The target was a bacterial DUF6194 domain-containing protein.

Target sequence: MTEDDITQHIIDMLGGGHFQVADDNTFFFHGADNKFPFATIVTKDHESDNASKLDRPGVFRLNIGVGKESFRALFGEQEPAGIDYAALDRLMPHPVYGKMHWVSVINPSDRTFETVKPLIAEAHNLAAARDKTR

Starting minibinder sequence: MKFTEEEKKAFDKFYDKIEEAKNKEEIEEVWNNLSEAEKKKIKRYFYIVYLKPGYMPLNFEEDEEDKFEVFEKLIEEVEEEMENE

The predicted pose of the binder on its target:
Amino acid sequence: MTEDDITQHIIDMLGGGHFQVADDNTFFFHGADNKFPFATIVTKDHESDNASKLDRPGVFRLNIGVGKESFRALFGEQEPAGIDYAALDRLMPHPVYGKMHWVSVINPSDRTFETVKPLIAEAHNLAAARDKTR
Amino acid sequence: MKFTEEEKKAFDKFYDKIEEAKNKEEIEEVWNNLSEAEKKKIKRYFYIVYLKPGYMPLNFEEDEEDKFEVFEKLIEEVEEEMENE
């Protein structure tokens, strides 16, 4: 999967949402929200977020804000140890925002992306539900 | 800009208490019962890790509106303080 393939997939599922690009990062929002994305694509390291070694050519990390039950089903209740946060094609807790139930995958294969699609849909639906109550 | 381990621990403890809170009153008590020194640590970590990167990866479910509001207010306070230095 390329960045463009993933972006197109998420755009196709946005029902009244939008995305923004800033500093080569992509932020996906539901509705008129422009502050709390449900998914992001990040292509470079930041001072507070540098465990994934994203400053490599062609490397990107897809990040997804999933629900508590999905996060627990994927990773259990215990804080994981020994994660290689720079590993490609491996679904893992977000290196920084895992506490907020964000998950990450670097350069997902087609096979891995098929398992990620339901998570993206869930994140979008959570954002949509939250917008209706605000 | 770097955060200290004490700032991270203060934020993590604050977040855990917010997650465990059962109602709006308990949520408000979590923040209101903190010392000013603890609040400063939490605000600094929050700015460095959550606000300064330019987006807010907050993720609360629809039945957690009161928890989400705490962080919205925290965003406003931190942004004002950073502007005034």
């Amino acid at each position: 999967m390329t960045e463009d393939d993933i972006t197109q997939h998420i755009i196709d599922m946005l029902g009244g949402g939008h995305f923004q690009v800033a500093d080569d990062n992509t932020f996906f929002f539901h509705g008129a929200d422009n502050k709390f994305p449900f998914a992001t694509i990040v292509t470079k390291d930041h001072e507070s977020d540098n465990a994934s070694k994203l400053d490599r050519p062609g490397v990107f990390r897809l990040n997804i804000g999933v629900g508590k039950e999905s996060f627990r089903a994927l990773f259990g209740e215990q804080e994981p140890a020994g994660i290689d946060y720079a590993a490609l094609d491996r679904l893992m807790p977000h290196p920084v925002y895992g506490k907020m139930h964000w998950v990450s995958v670097i350069n997902p294969s087609d096979r891995t992306f098929e398992t990620v699609k339901p998570l993206i849909a869930e994140a979008h639906n959570l954002a949509a539900a939250r917008d209706k109550t605000r | 800009m770097k955060f200290t381990e004490e700032e991270k621990k203060a934020f993590d403890k604050f977040y855990d208490k917010i997650e465990e809170a059962k109602n709006k009153e308990e949520i408000e008590e979590v923040w209101n019962n903190l010392s000013e020194a603890e609040k400063k640590k939490i605000k600094r970590y929050f700015y460095i890790v959550y606000l300064k990167p330019g987006y807010m990866p907050l993720n609360f479910e629809e039945d957690e509106e009161d928890k989400f509001e705490v962080f919205e207010k925290l965003i406003e306070e931190v942004e004002e303080e950073m502007e005034n230095e």

Each edit's effect was inferred from a model's assessment of the predicted interface, so structures and outcomes alike were computed, not measured.

## Mutant 1: position 69

The first edit was Glu69 to Leu in the binder's fourth helix, where the glutamate grazed target Arg134. It was predicted to be neutral. Leucine made no lasting contact, suggesting a peripheral position. The starting design remained the running best.

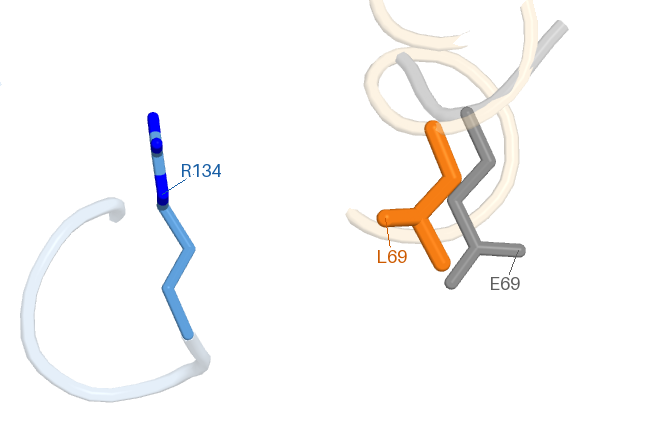
Glu69 to Leu beside target Arg134, with the old side chain gray, the new one orange and target residues blue. These views use one predicted model apiece and draw its polar contacts as dashes; only those that persist from model to model count as bonds in the text.

## Mutant 2: position 19

Binder Glu19, a first-helix residue salt-bridged to target Lys68, was changed to Trp. Predicted affinity held steady, and the edit was not kept. Tryptophan found no stable partner, and binder Met56 lost its backbone hydrogen bond to target Lys35. The salt bridge was apparently dispensable.

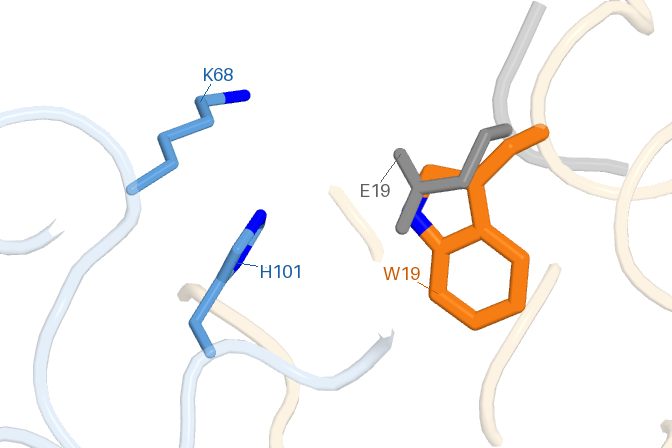
Glu19 to Trp, with target Lys68 and His101.

## Mutant 3: positions 15, 59 and 68

This mutant combined Tyr15 to Lys, Asn59 to Pro and Phe68 to Ala. In the binder's first helix, Tyr15 lay against target Lys99 and Met100. The loop residue Asn59 touched target Gly65 and hydrogen-bonded to the backbone of Val66 and Met100, while fourth-helix Phe68 rested on target Phe36, Arg130 and Arg134.

The combination was predicted to be strongly deleterious and was discarded. The model could not place the binder reliably. Losing aromatic packing and hydrogen bonds together may explain this, but no edit could be singled out.

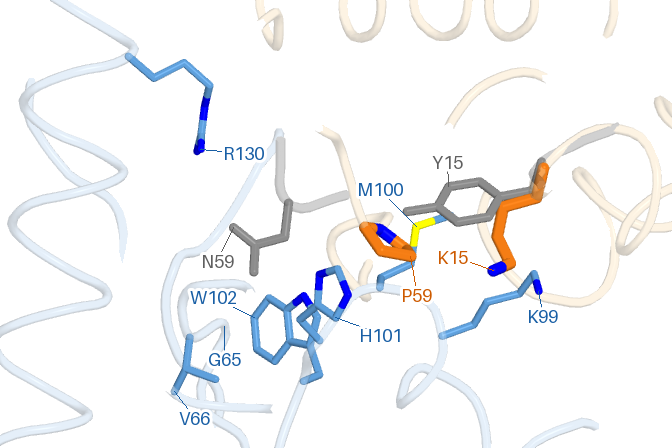
Asn59 to Pro and Tyr15 to Lys, overlaid on the earlier pose near target Gly65, Val66, Lys99 and Met100.

## Mutant 4: positions 19, 68 and 72

The edits were Glu19 to Leu, Phe68 to Val and Glu72 to Gln. The binder's glutamates formed salt bridges with target Lys68 and Arg134, respectively, and its Phe68 contacted target Phe36, Arg130 and Arg134. Predicted affinity fell sharply, and the set was rejected. No dependable pose emerged, perhaps because charge pairing and packing were reduced at once.

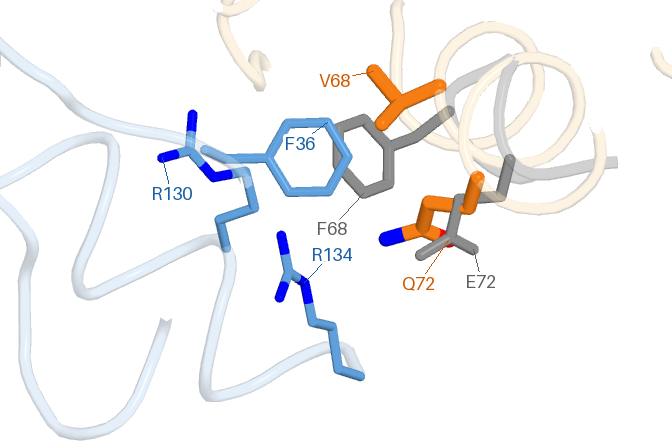
Phe68 to Val and Glu72 to Gln, with target Phe36, Arg130 and Arg134.

## Mutant 5: position 55

Tyr55 to Gly removed a binder loop side chain that lay against target Phe27, Pro37 and Tyr97. The modelled interaction got stronger, making this the running best. Glycine only brushed target Phe27, Lys35 and Pro37, but binder Asn59 gained packing against target Met100. Less bulk or greater backbone freedom may have let the loop settle better.

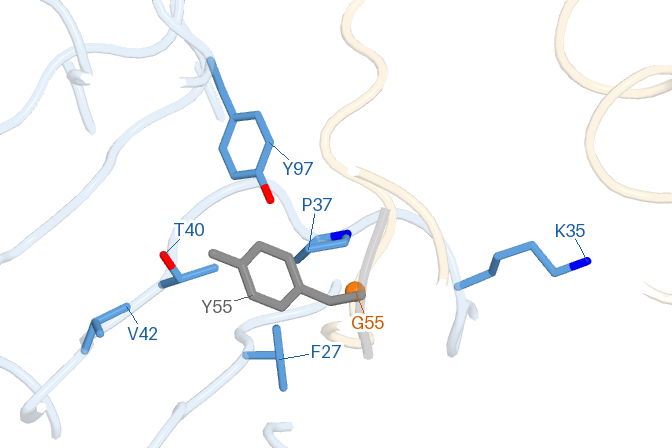
Tyr55 to Gly, with target Phe27, Lys35, Pro37 and Tyr97.

## Mutant 6: positions 1, 16 and 60

Met1 to Tyr, Asp16 to Gly and Phe60 to Glu came together. The binder's Met1 backbone hydrogen-bonded to target Glu47, its first-helix Asp16 paired with target Lys99, and its loop residue Phe60 skimmed target Arg130. The edits were predicted to diminish binding greatly and were dropped. With no trustworthy pose, the cause remained unclear, although glycine both removes the charge pair and tends to destabilize helices.

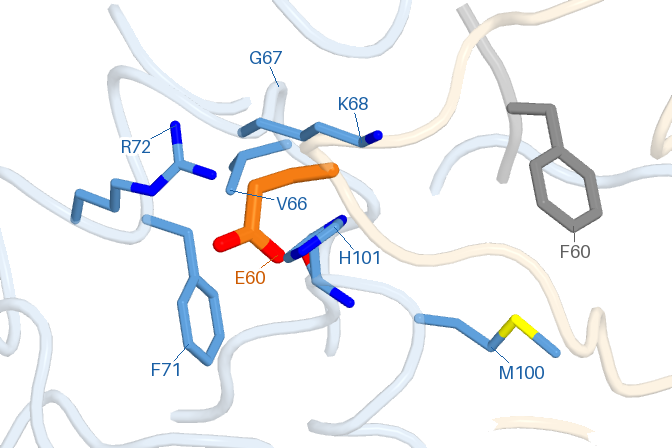
Phe60 to Glu, overlaid on the earlier pose near target Val66, Lys68 and Met100.

## Mutant 7: position 64

Binder Glu64, a loop residue salt-bridged to target Lys68, became Gly. Predicted affinity decreased steeply, so glutamate stayed. Glycine had no persistent contact. Despite gains elsewhere, binder Tyr15 lost a hydrogen bond to the target's Lys99 backbone, and binder Asn59 lost its packing on target Met100. The salt bridge may have helped position the binder.

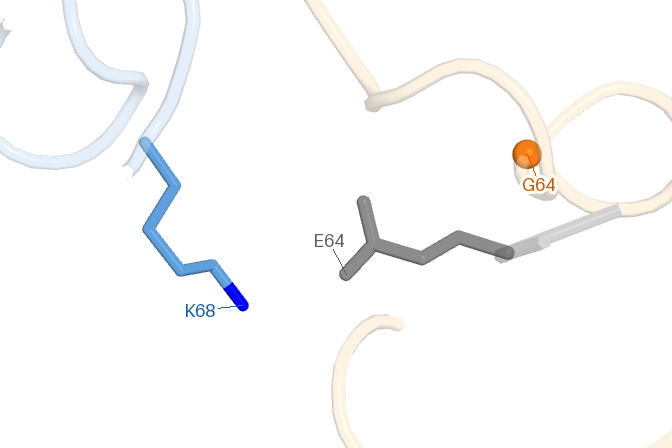
Glu64 to Gly, with target Lys68.

## Mutant 8: position 64

Glu64 to Val put a branched hydrophobic group in place of the binder acid paired with target Lys68. This was predicted to be deleterious, though less so than glycine, and was not adopted. Valine packed against target Arg130 instead, which perhaps compensated partly for the missing charge.

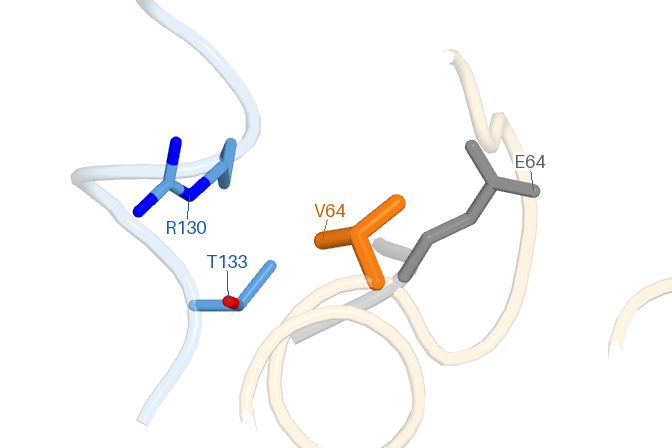
Glu64 to Val near target Arg130 and Thr133, with the old binder overlaid on the new pose.

## Mutant 9: position 64

Glu64 to Met exchanged the same partner of target Lys68 for a long, uncharged side chain. The modelled interaction became much weaker, and the running best stood. Methionine held no regular contact. Together, the substitutions at this binder position suggested that its negative charge mattered more than its length.

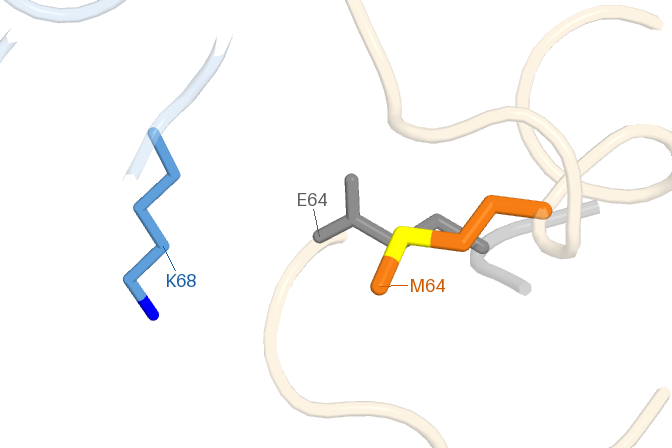
Glu64 to Met, with target Lys68.

## Mutant 10: position 57

Pro57 to His altered a binder loop residue that packed against target Tyr97 and Trp102 and hydrogen-bonded to Trp102 through its backbone. The edit was predicted to boost binding and entered the running best. Histidine preserved those contacts, and binder Asp12 regained packing on target Lys99. Its flat ring may have suited the aromatic neighbors, though the contacts alone did not explain the gain.

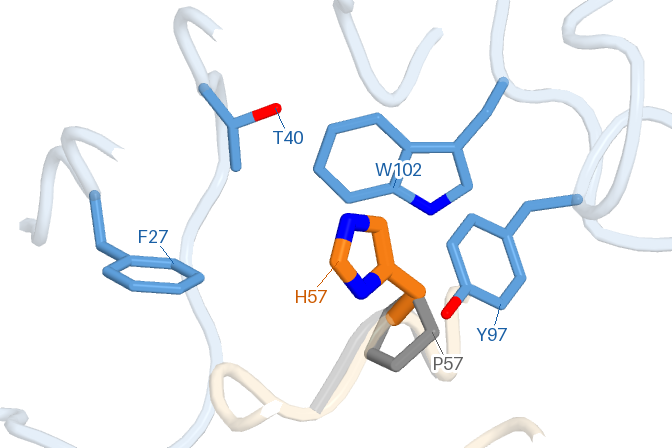
Pro57 to His, with target Phe27, Thr40, Tyr97 and Trp102.

## Mutant 11: position 60

Phe60 to Tyr added a hydroxyl to a binder loop ring that lightly touched target Met100 and Arg130. Predicted affinity decreased, and phenylalanine was retained. Tyrosine grazed only Arg130, a change too small to offer a clear explanation.

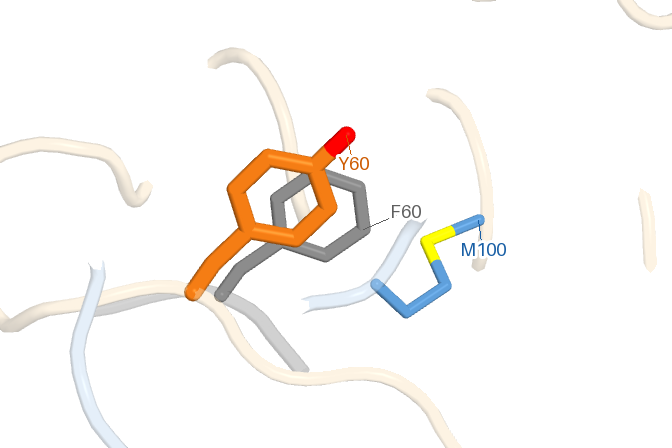
Phe60 to Tyr, with target Met100.

## Mutant 12: position 59

Binder Asn59 was lengthened to Gln. The asparagine had packed against target Gly65 and Met100 and hydrogen-bonded to the Val66 and Met100 backbone. The modelled interaction weakened, leaving the running best unchanged. Glutamine instead hydrogen-bonded to target Arg130 and the Gly65 backbone, and touched Gly65 and Leu126. In this setting, the new contacts apparently did not repay those surrendered.

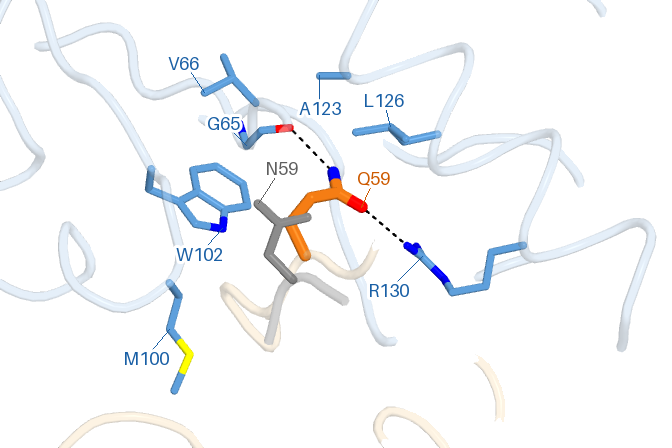
Asn59 to Gln, with target Gly65, Val66, Met100, Leu126 and Arg130.

## Mutant 13: positions 12, 15 and 60

This mutant carried Asp12 to Asn, Tyr15 to Phe and Phe60 to Tyr. In the binder's first helix, Asp12 touched target Lys99, while Tyr15 packed against target Lys99 and Met100 and hydrogen-bonded to the Lys99 backbone. Binder Phe60 brushed target Met100 and Arg130.

The set was predicted to be highly deleterious and was abandoned. Binder Asn12 hydrogen-bonded to target Lys99, Phe15 kept only its packing, Tyr60 grazed target Arg130, and Glu19 lost its salt bridge. Because Tyr60 alone had cost less, removing the charge or hydroxyl near target Lys99 probably contributed.

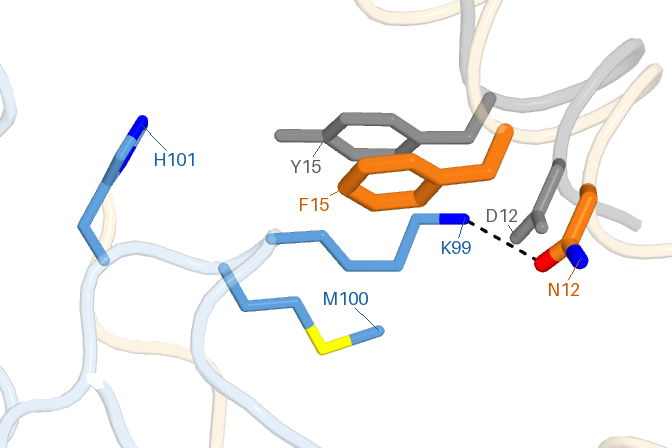
Tyr15 to Phe and Asp12 to Asn, with target Lys99, Met100 and His101.

## Mutant 14: position 75

Ile75 to Tyr enlarged a residue in the binder's fourth helix that rested on target Phe36. It was predicted to diminish binding and was not carried forward. Tyrosine lay against target Lys35 instead, suggesting that the compact isoleucine fitted the Phe36 ring better.

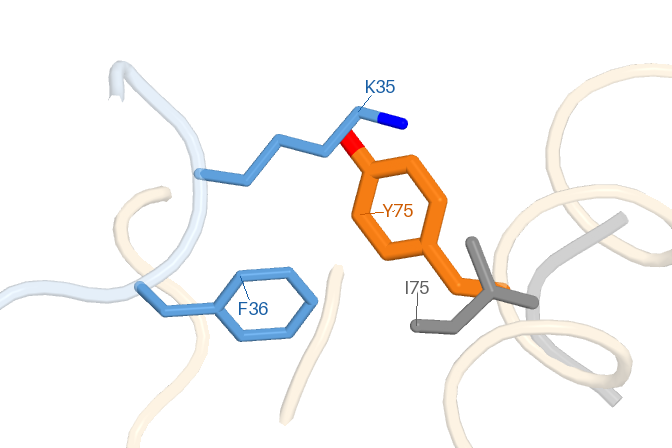
Ile75 to Tyr, with target Lys35 and Phe36.

## Mutant 15: positions 50, 56 and 59

The edits were Tyr50 to Phe, Met56 to Ala and Asn59 to Gln. Tyr50, in the binder's third helix, contacted target Tyr97 and Met100. In the following loop, Met56 touched target Lys35 and Phe36, sharing a backbone hydrogen bond with Lys35, and Asn59 engaged target Gly65, Val66 and Met100.

Predicted affinity increased, and this mutant became the running best. Binder Phe50 kept the tyrosine's packing, and Ala56 retained the backbone bond and the Phe36 contact. Binder Gln59 made the same contacts as in mutant 12, plus a hydrogen bond to the target's Ala123 backbone. Since Gln59 alone had been unfavorable, the gain presumably required one or both accompanying edits, which may have let the loop seat differently.

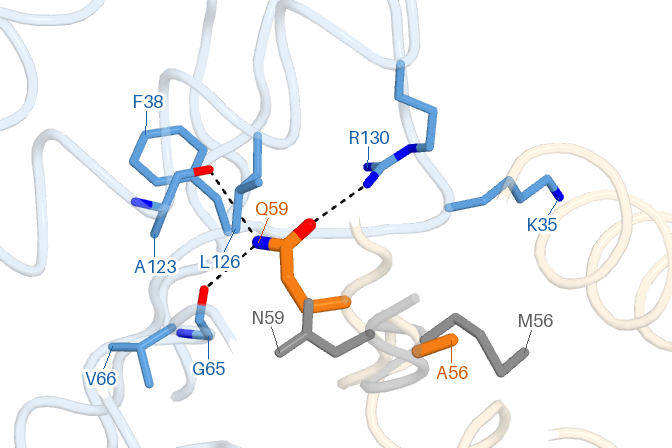
Asn59 to Gln and Met56 to Ala, with target Lys35, Gly65, Ala123, Leu126 and Arg130.

## Mutant 16: position 68

Binder Phe68, which lay against target Phe36, Arg130 and Arg134, was changed to Gln. The edit was predicted to be neutral and was not kept. Glutamine touched only Arg130, and binder Glu79 lost a salt bridge to target Lys35. However, binder Phe60 now packed against target Phe36 and Arg130, possibly standing in for the missing ring.

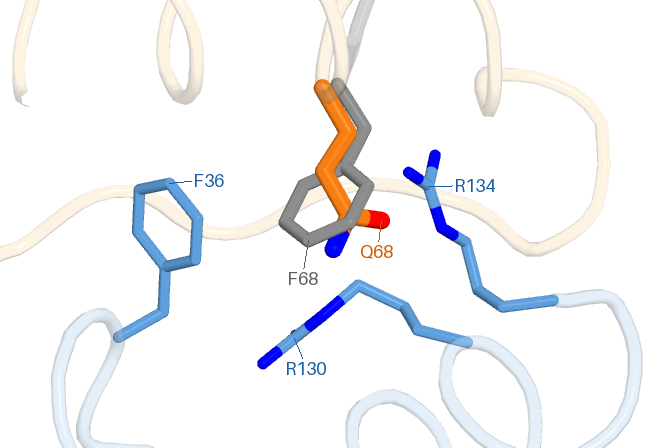
Phe68 to Gln, with target Phe36, Arg130 and Arg134.

## The final design

Mutant 15 was the overall best, carrying Tyr50 to Phe, Tyr55 to Gly, Met56 to Ala, Pro57 to His and Asn59 to Gln. Its interface was modelled confidently, and its predicted binding was far stronger than the starting design's.

Final sequence: MKFTEEEKKAFDKFYDKIEEAKNKEEIEEVWNNLSEAEKKKIKRYFYIVFLKPGGAHLQFEEDEEDKFEVFEKLIEEVEEEMENE

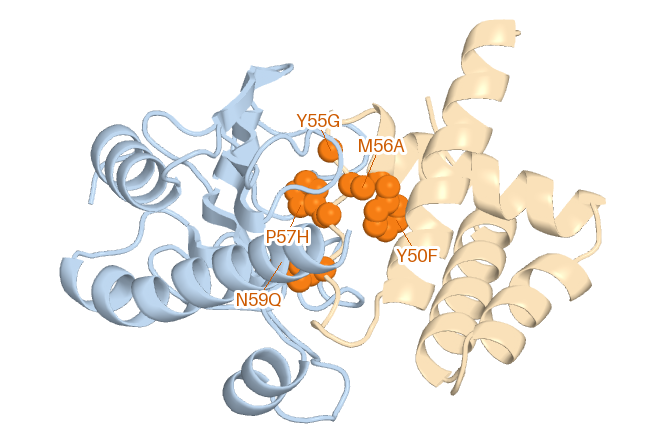
The final complex, with the target pale blue, the binder pale orange and side chains that differ from the start as orange spheres.

## What the predictions favored

The predictions favored a binder loop fitted closely to the target's aromatic and backbone groups. This meant glycine rather than tyrosine at 55, histidine at 57 against target Tyr97 and Trp102, and hydrophobic Leu58, never varied, against target Phe36 and Met100. Gln59, reaching target Gly65, Ala123 and Arg130, was favored only in the company of Phe50 and Ala56.

Around that loop, they favored an acid at binder position 64 for target Lys68, a compact hydrophobe at 75 for target Phe36, and phenylalanine over tyrosine at 60. Binder Asp12, Tyr15 and Asp16 near target Lys99, and Glu72 near target Arg134, seemed worth preserving, although none was tested alone. Binder positions 19, 68 and 69 each tolerated a single substitution. The changes to avoid were uncharged residues at 64, tyrosine at 60 or 75, and stripping several charged or aromatic contacts at once.